An antibody Fv against a Peptidase M15A C-terminal domain-containing protein

An arginine on a helix of the target, a Peptidase M15A C-terminal domain-containing protein, lay where the two chains of an antibody Fv converged. Hydrophobic residues flanked it on one side and an acidic loop on the other. All structures here were computed, and every change in binding was a prediction that no measurement confirmed.

Target sequence: MNLSPHFTLAEMTATSTGLDNTAPQNIVDALTNTASQMETVRDLLGGLPIIVNSGYRSPAVNAKVGGVPSSQHLKGQAVDFVCPKFGTPEQIARRIIASDIEFDQIIMEGTWVHISFVKGGPNRRQSLKSTPGGYAVFS

Starting Fv: VH: EVQLQQSGAELVKPGASVKLSCTASGFTITKHSIHWVKQRPEQGLEWIGRIRPKRGNTKYDPKFQGKATITADTSSNSAYLQLSSLTSEDTAVYYCSREDNAGFLDYWGQGTLVTVSA VL: DIQMTQSPSSLSASLGGKVTITCKASQDILRVLAWYQHKPGKGPRLLIHYASKLQPGIPSRFSGSGSGRDYSFSISNLEPEDIATYYCLQTYNLYTFGGGTKLEIK

Heavy-chain residues carry the prefix H:, light-chain residues L:, and target residues none. Numbering runs sequentially along each chain.

The arginine, R95, initially formed hydrogen bonds with the backbones of H:A102, L:T91 and L:Y92. Nearby F86 lay against L:L30, L:V32 and L:Y50. In the acidic loop, D100 engaged H:S33 and H:R50, while E102 formed salt bridges with H:R52 and H:R55. Each variant was built on, and compared with, the best design so far, called the incumbent.

The first variant, H:K54->I + H:R55->F + L:N93->S, was predicted to impair binding. In CDR-H2, phenylalanine still rested against E102 but lacked the arginine's salt bridge to it and its hydrogen bond to the N123 backbone. H:I54 lost the lysine's faint contact with E102, and L:S93 only grazed A98, as before. Removing both positive charges beside an acidic residue may have been costly, but no mutation was isolated.

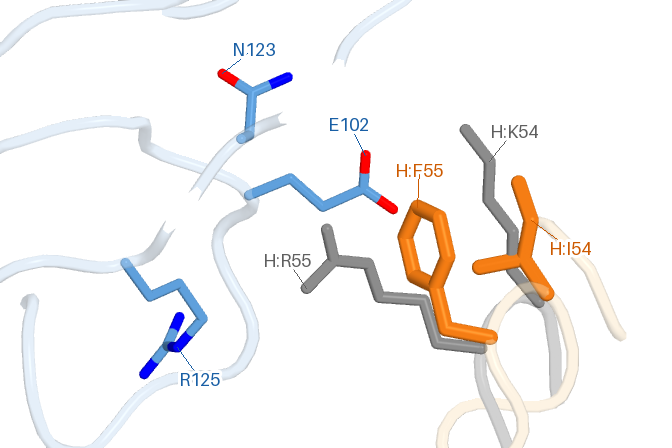
H:R55->F and H:K54->I are shown near E102, N123 and R125, with old side chains in gray, new ones in orange and target residues in blue. The close-ups each come from a single predicted structure, whose polar contacts are dashed; the text goes by what most predictions agree on, which may be fewer bonds.

L:V32->I was predicted to impair binding. This CDR-L1 residue still sat against F86 and R95, but its neighbors suffered: L:Y50 lost contact with F86, and L:Y92 lost both its packing against R95 and its hydrogen bond to the Q91 backbone. The space probably suited valine closely enough that one extra carbon disturbed the surrounding fit.

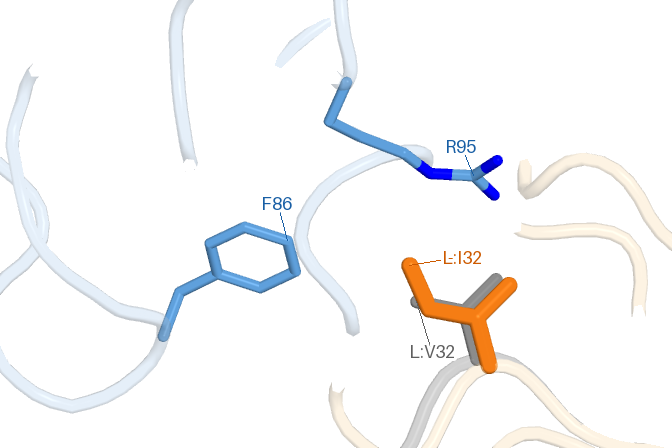
L:V32->I is shown with F86 and R95.

With H:S33->N + H:A102->D + L:Y50->F, predicted binding was impaired. H:N33 kept a hydrogen bond to D100, and H:D102 kept the alanine's contacts with D43 and R95. L:F50 added L45 to the tyrosine's partners G46, L48 and F86, and L:R31 gained a hydrogen bond to the K85 backbone. The contacts offered no clear explanation, although placing an aspartate beside D43 could have introduced repulsion.

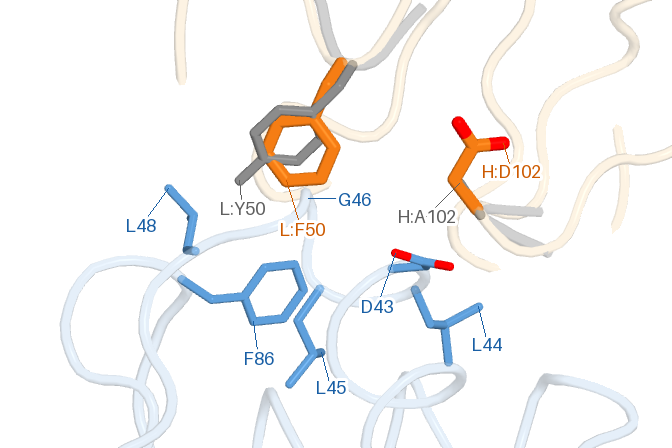
L:Y50->F and H:A102->D are shown with D43, L44, L45, G46, L48 and F86.

H:D100->N + H:N101->L + L:T91->S was predicted to improve binding and became the incumbent. In CDR-H3, H:N101 had only brushed T40, D43 and L44, whereas leucine settled against T40. H:N100, like the aspartate, had no stable partner, and L:S91 retained the backbone hydrogen bond to R95.

Elsewhere, H:R52 gained a hydrogen bond to the A98 backbone. H:K54 came against E102, while H:R55 lost its packing there and approached the like-charged R125. The H:R50 salt bridge to D100 and the L:Y92 bond to Q91 disappeared. Better nonpolar packing and less negative charge facing an acidic surface were both plausible causes, but the credit belonged to the set.

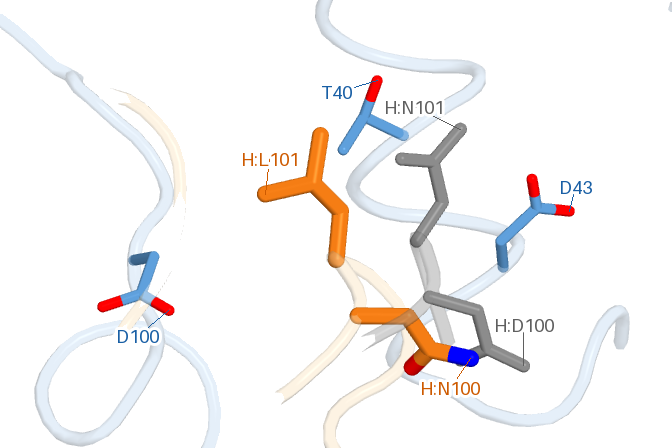
H:N101->L and H:D100->N are shown with target residues T40, D43 and D100.

For H:S33->I + H:A102->R + L:Y50->R, the prediction was severely impaired binding. The complex could not be modelled with confidence, so only the old contacts were informative. Isoleucine lacked the hydroxyl that H:S33 offered D100, and long, charged arginines replaced both the alanine beside D43 and the ring lying against G46, L48 and F86. Any of these might have disrupted the fit.

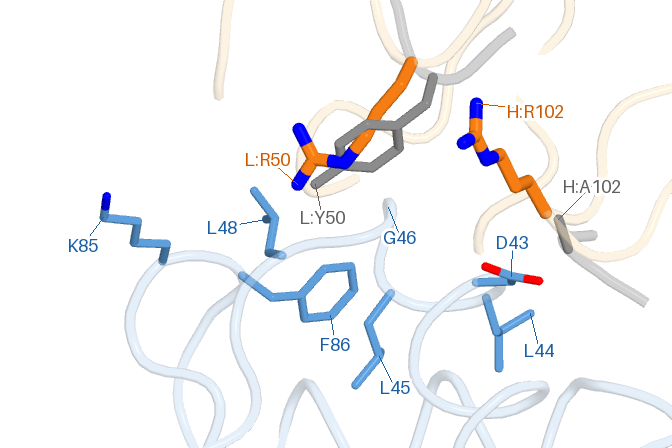
L:Y50->R and H:A102->R are shown with D43, L44, L45, G46, L48, K85 and F86.

H:E99->L was predicted to improve binding, and it was carried forward into a new incumbent. The CDR-H3 glutamate had held its negative charge close to that of target D100. Leucine made only slight contact with D100, and H:K54 lost its packing against E102. The gain therefore seemed to come from relieving repulsion, with a neutral side chain of similar size, rather than from adding contact.

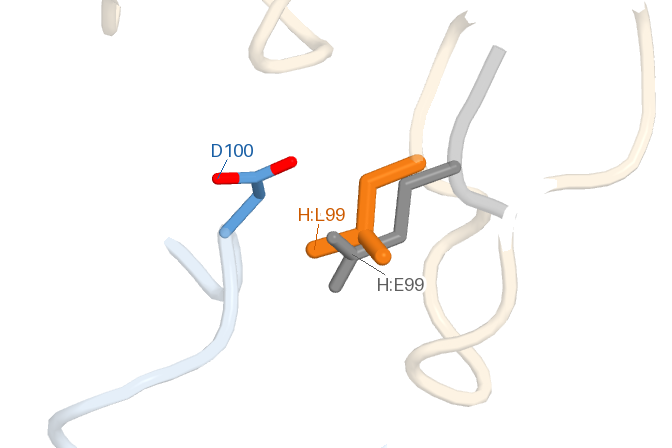
H:E99->L is shown beside target D100.

H:A102->L left predicted binding essentially unchanged, and the incumbent stayed. Leucine preserved the backbone hydrogen bond to R95 and reached D43, which the alanine in this incumbent did not. A hydrocarbon side chain probably had little to gain from resting against a carboxylate.

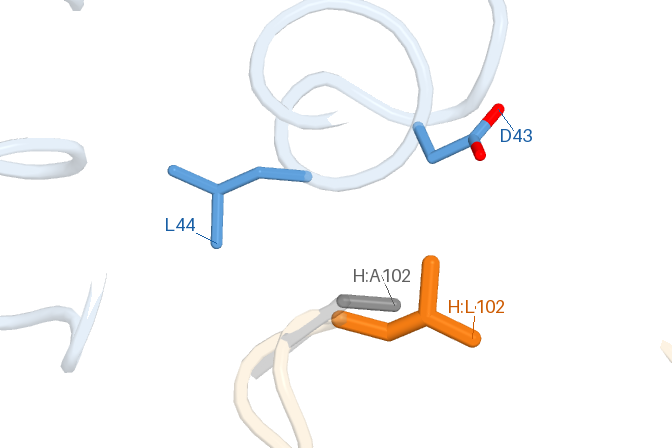
H:A102->L is shown with D43 and L44.

H:R55->Y was also predicted to make little difference. The arginine had formed a salt bridge with E102 and a hydrogen bond to the N123 backbone, while lying against the like-charged R125. Tyrosine kept only the packing against R125. Lost attraction and relieved repulsion may have roughly cancelled.

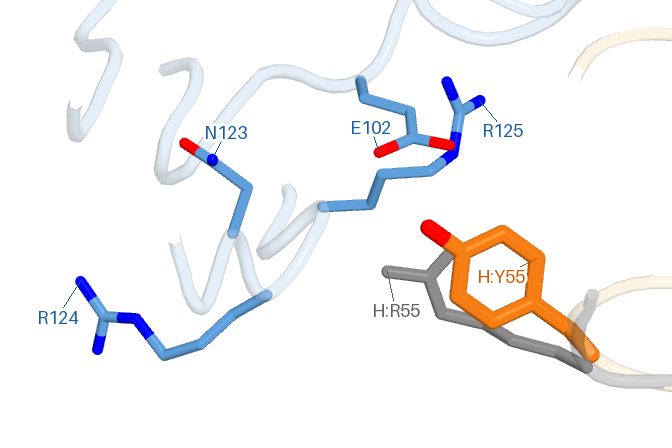
H:R55->Y is shown with E102, N123, R124 and R125.

Predicted binding held about level with H:R55->T. The short threonine gave up all the arginine's interactions and found no lasting partner. Together with the tyrosine result, this suggested that H:R55 contributed little overall in this incumbent, and it cautioned against blaming the first variant's decline on that position alone.

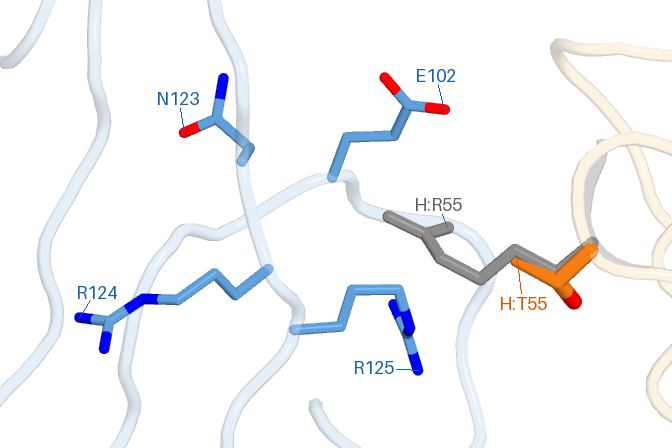
H:R55->T is shown with E102, N123, R124 and R125.

H:L99->W was predicted to impair binding severely. Where leucine had grazed D100, tryptophan skimmed R95, A98, S99 and D100 without seating firmly against any, and H:K54 regained its packing against E102. The contacts did not account for so large a decline. Possibly the bulky ring crowded a space that leucine fitted comfortably.

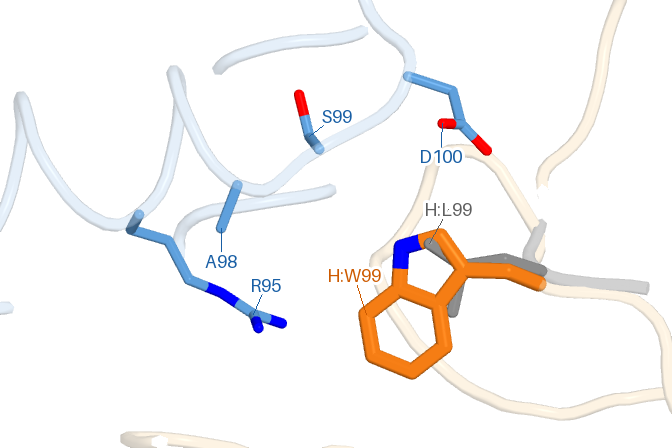
H:L99->W is shown with R95, A98, S99 and D100.

H:A102->M had no appreciable effect on predicted binding. Like leucine, methionine added contact with D43 and retained the backbone hydrogen bond to R95. The useful interaction here appeared to belong to the main chain, which alanine supplied equally well.

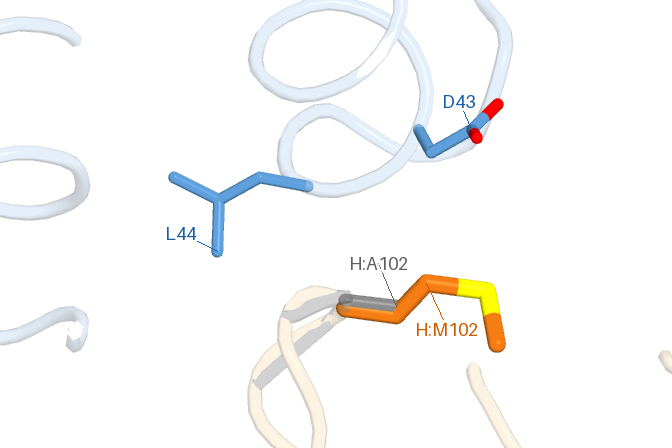
H:A102->M is shown with D43 and L44.

H:L101->M + L:V32->K + L:Y92->N was predicted to impair binding greatly, and no reliable pose emerged. H:L101 had rested against T40 and D100, L:V32 against F86 and R95, and L:Y92 only lightly against Q91. Lysine would have brought both length and positive charge next to R95, making it a reasonable suspect, though the other mutations could not be excluded.

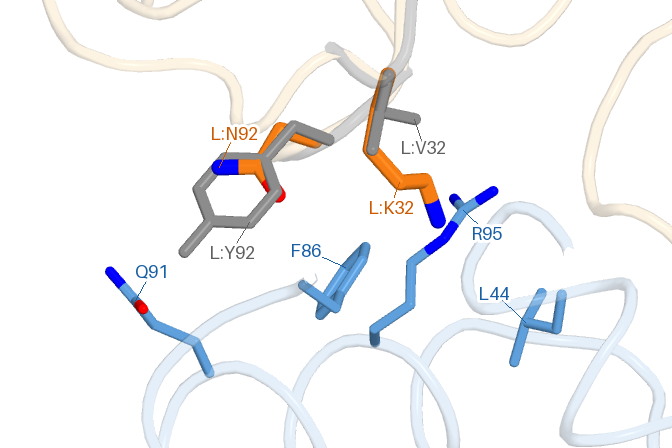
L:V32->K and L:Y92->N are shown with L44, F86, Q91 and R95, with the variant laid onto the incumbent's pose.

A steep fall in predicted binding followed H:R52->H + L:L30->Y + L:Y50->E. Here too the arrangement of the complex was uncertain. H:R52 had formed a salt bridge with D100 and hydrogen bonds to the backbone of I97, A98 and S99, a network that the shorter, largely neutral histidine was unlikely to reproduce. The light-chain mutations meanwhile put a larger ring and a negative charge at positions that had covered F86, so both sides of the interface were altered at once.

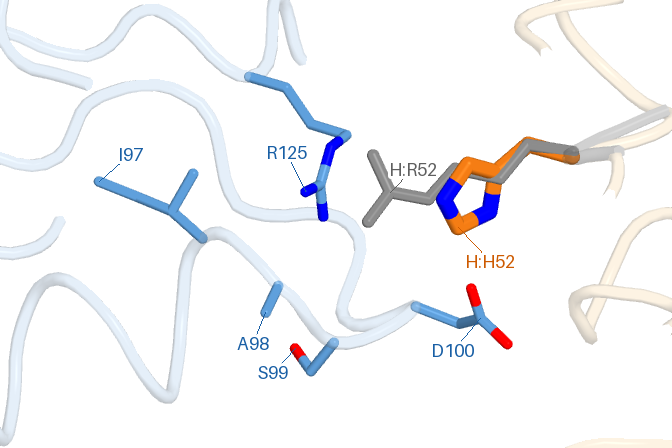
H:R52->H is shown with I97, A98, S99, D100 and R125, with the variant laid onto the incumbent's pose.

L:V32->Y was predicted to impair binding. Tyrosine kept the contacts with F86 and R95 and added a hydrogen bond to the L44 backbone, while the L:Y92 backbone gained one to R95. However, H:A102 lost its bond to R95, and L:L30 parted from F86. As with isoleucine, a larger residue seemed to hold its own contacts at its neighbors' expense.

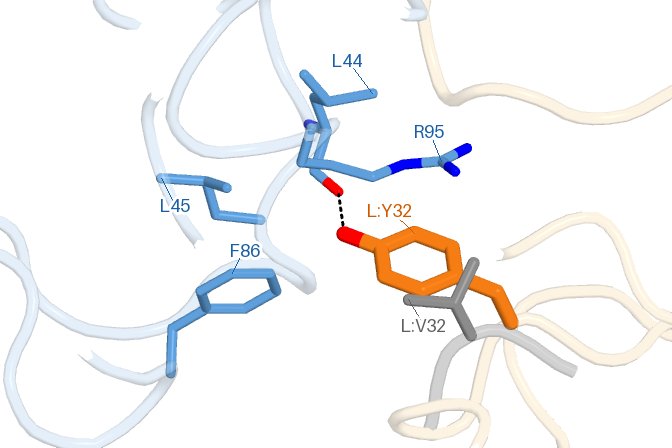
L:V32->Y is shown with L44, L45, F86 and R95.

H:K31->N + H:R52->W + L:V32->E was predicted to impair binding sharply and yielded no dependable model of the complex. H:K31 had been only marginally in contact with D100. Tryptophan could not supply the charge of H:R52, and glutamate, though it might in principle have paired with R95, would have put a carboxylate against the F86 ring. Their separate effects remained unknown.

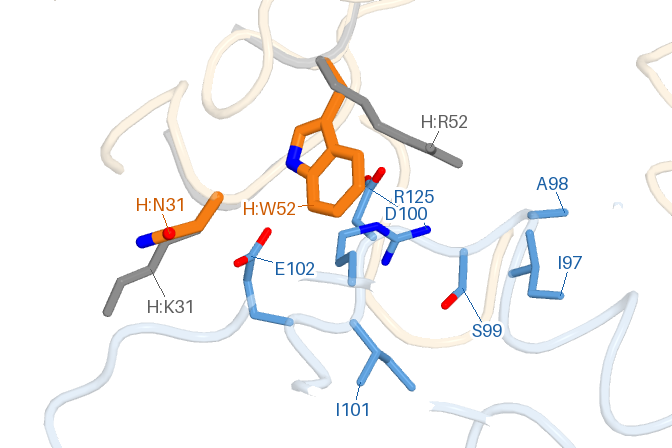
H:R52->W and H:K31->N are shown with I97, A98, S99, D100, I101, E102 and R125, with the variant laid onto the incumbent's pose.

The combination H:R52->L + L:L30->M + L:R31->K impaired predicted binding. Leucine touched D100 but lacked the arginine's salt bridge and its hydrogen bonds to the target backbone. L:M30 preserved the contacts with F86 and Q91, and L:K31, like its predecessor, had no steady partner.

H:R50 regained its salt bridge to D100, and L:Y92 engaged F86 and Q91. Against that, the H:S33 backbone bond to D100, a salt bridge from H:K54 to E102 and the H:R55 bond to N123 were lost. The heavy chain's weakened polar network was the likeliest cause, although H:R52 was never mutated alone.

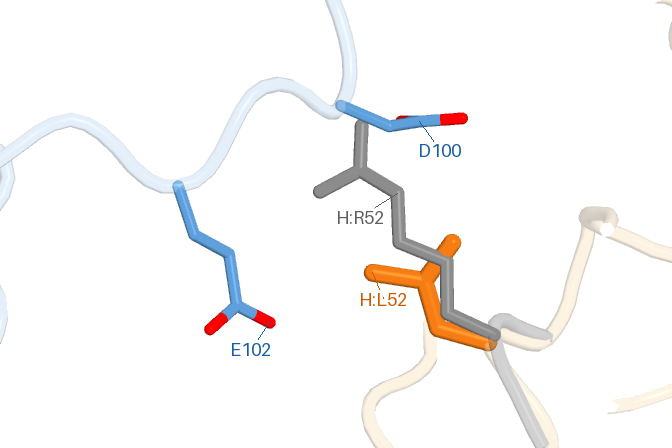
H:R52->L is shown with D100 and E102, with the incumbent laid onto the variant's pose.

L:S91->N was predicted to leave binding about the same. Asparagine kept the CDR-L3 backbone hydrogen bond to R95, as serine and threonine had, and the H:G103 backbone gained another. That addition brought no evident benefit, and the incumbent was retained.

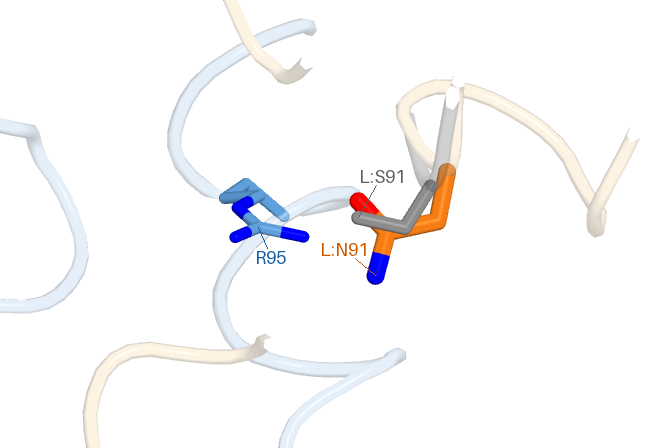
L:S91->N is shown with R95.

The best design overall was thus the starting Fv with H:E99->L + H:D100->N + H:N101->L + L:T91->S. It was predicted to bind far better than the start, and its interface was modelled with confidence.

Final Fv: VH: EVQLQQSGAELVKPGASVKLSCTASGFTITKHSIHWVKQRPEQGLEWIGRIRPKRGNTKYDPKFQGKATITADTSSNSAYLQLSSLTSEDTAVYYCSRLNLAGFLDYWGQGTLVTVSA VL: DIQMTQSPSSLSASLGGKVTITCKASQDILRVLAWYQHKPGKGPRLLIHYASKLQPGIPSRFSGSGSGRDYSFSISNLEPEDIATYYCLQSYNLYTFGGGTKLEIK

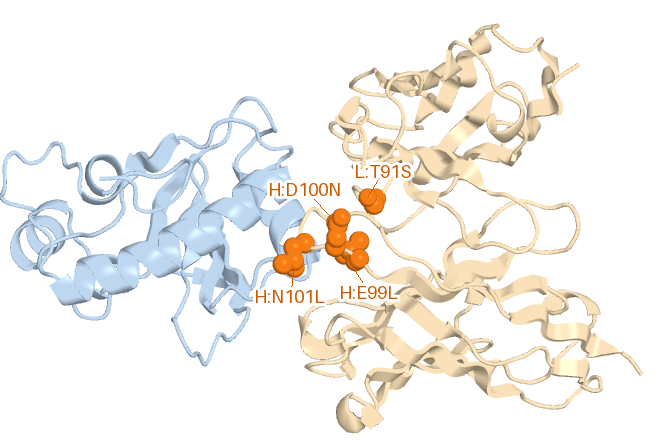
The whole final complex is shown with the target in pale blue, the binder in pale orange and the side chains that differ from the start as orange spheres.

Around R95, the predictions favored backbone hydrogen bonds from H:A102 and L:S91. Leucine or methionine at H:102 and asparagine at L:91 were tolerated without benefit. Over F86, they favored a compact valine at L:32, flanked by the leucine at L:30 and the tyrosine at L:50, with L:K53 bonding to the G46 backbone. Enlarging L:32 impaired predicted binding, and charges at L:32, L:50 or H:102 appeared only in combinations that fared worse.

At the acidic loop, the predictions favored keeping serine at H:33 and arginine at H:52 to engage D100 and the adjoining backbone, although both were changed only alongside other residues. H:K54 and H:R55 paired with E102, but H:55 accepted neutral replacements. In CDR-H3, the favored pattern was uncharged and moderately sized: asparagine at H:100 and leucine at H:101 against T40, which arrived together with L:S91, and leucine at H:99. The clearest things to avoid were a negative charge or a bulky ring at H:99, beside target D100, and extra bulk at L:32, between F86 and R95.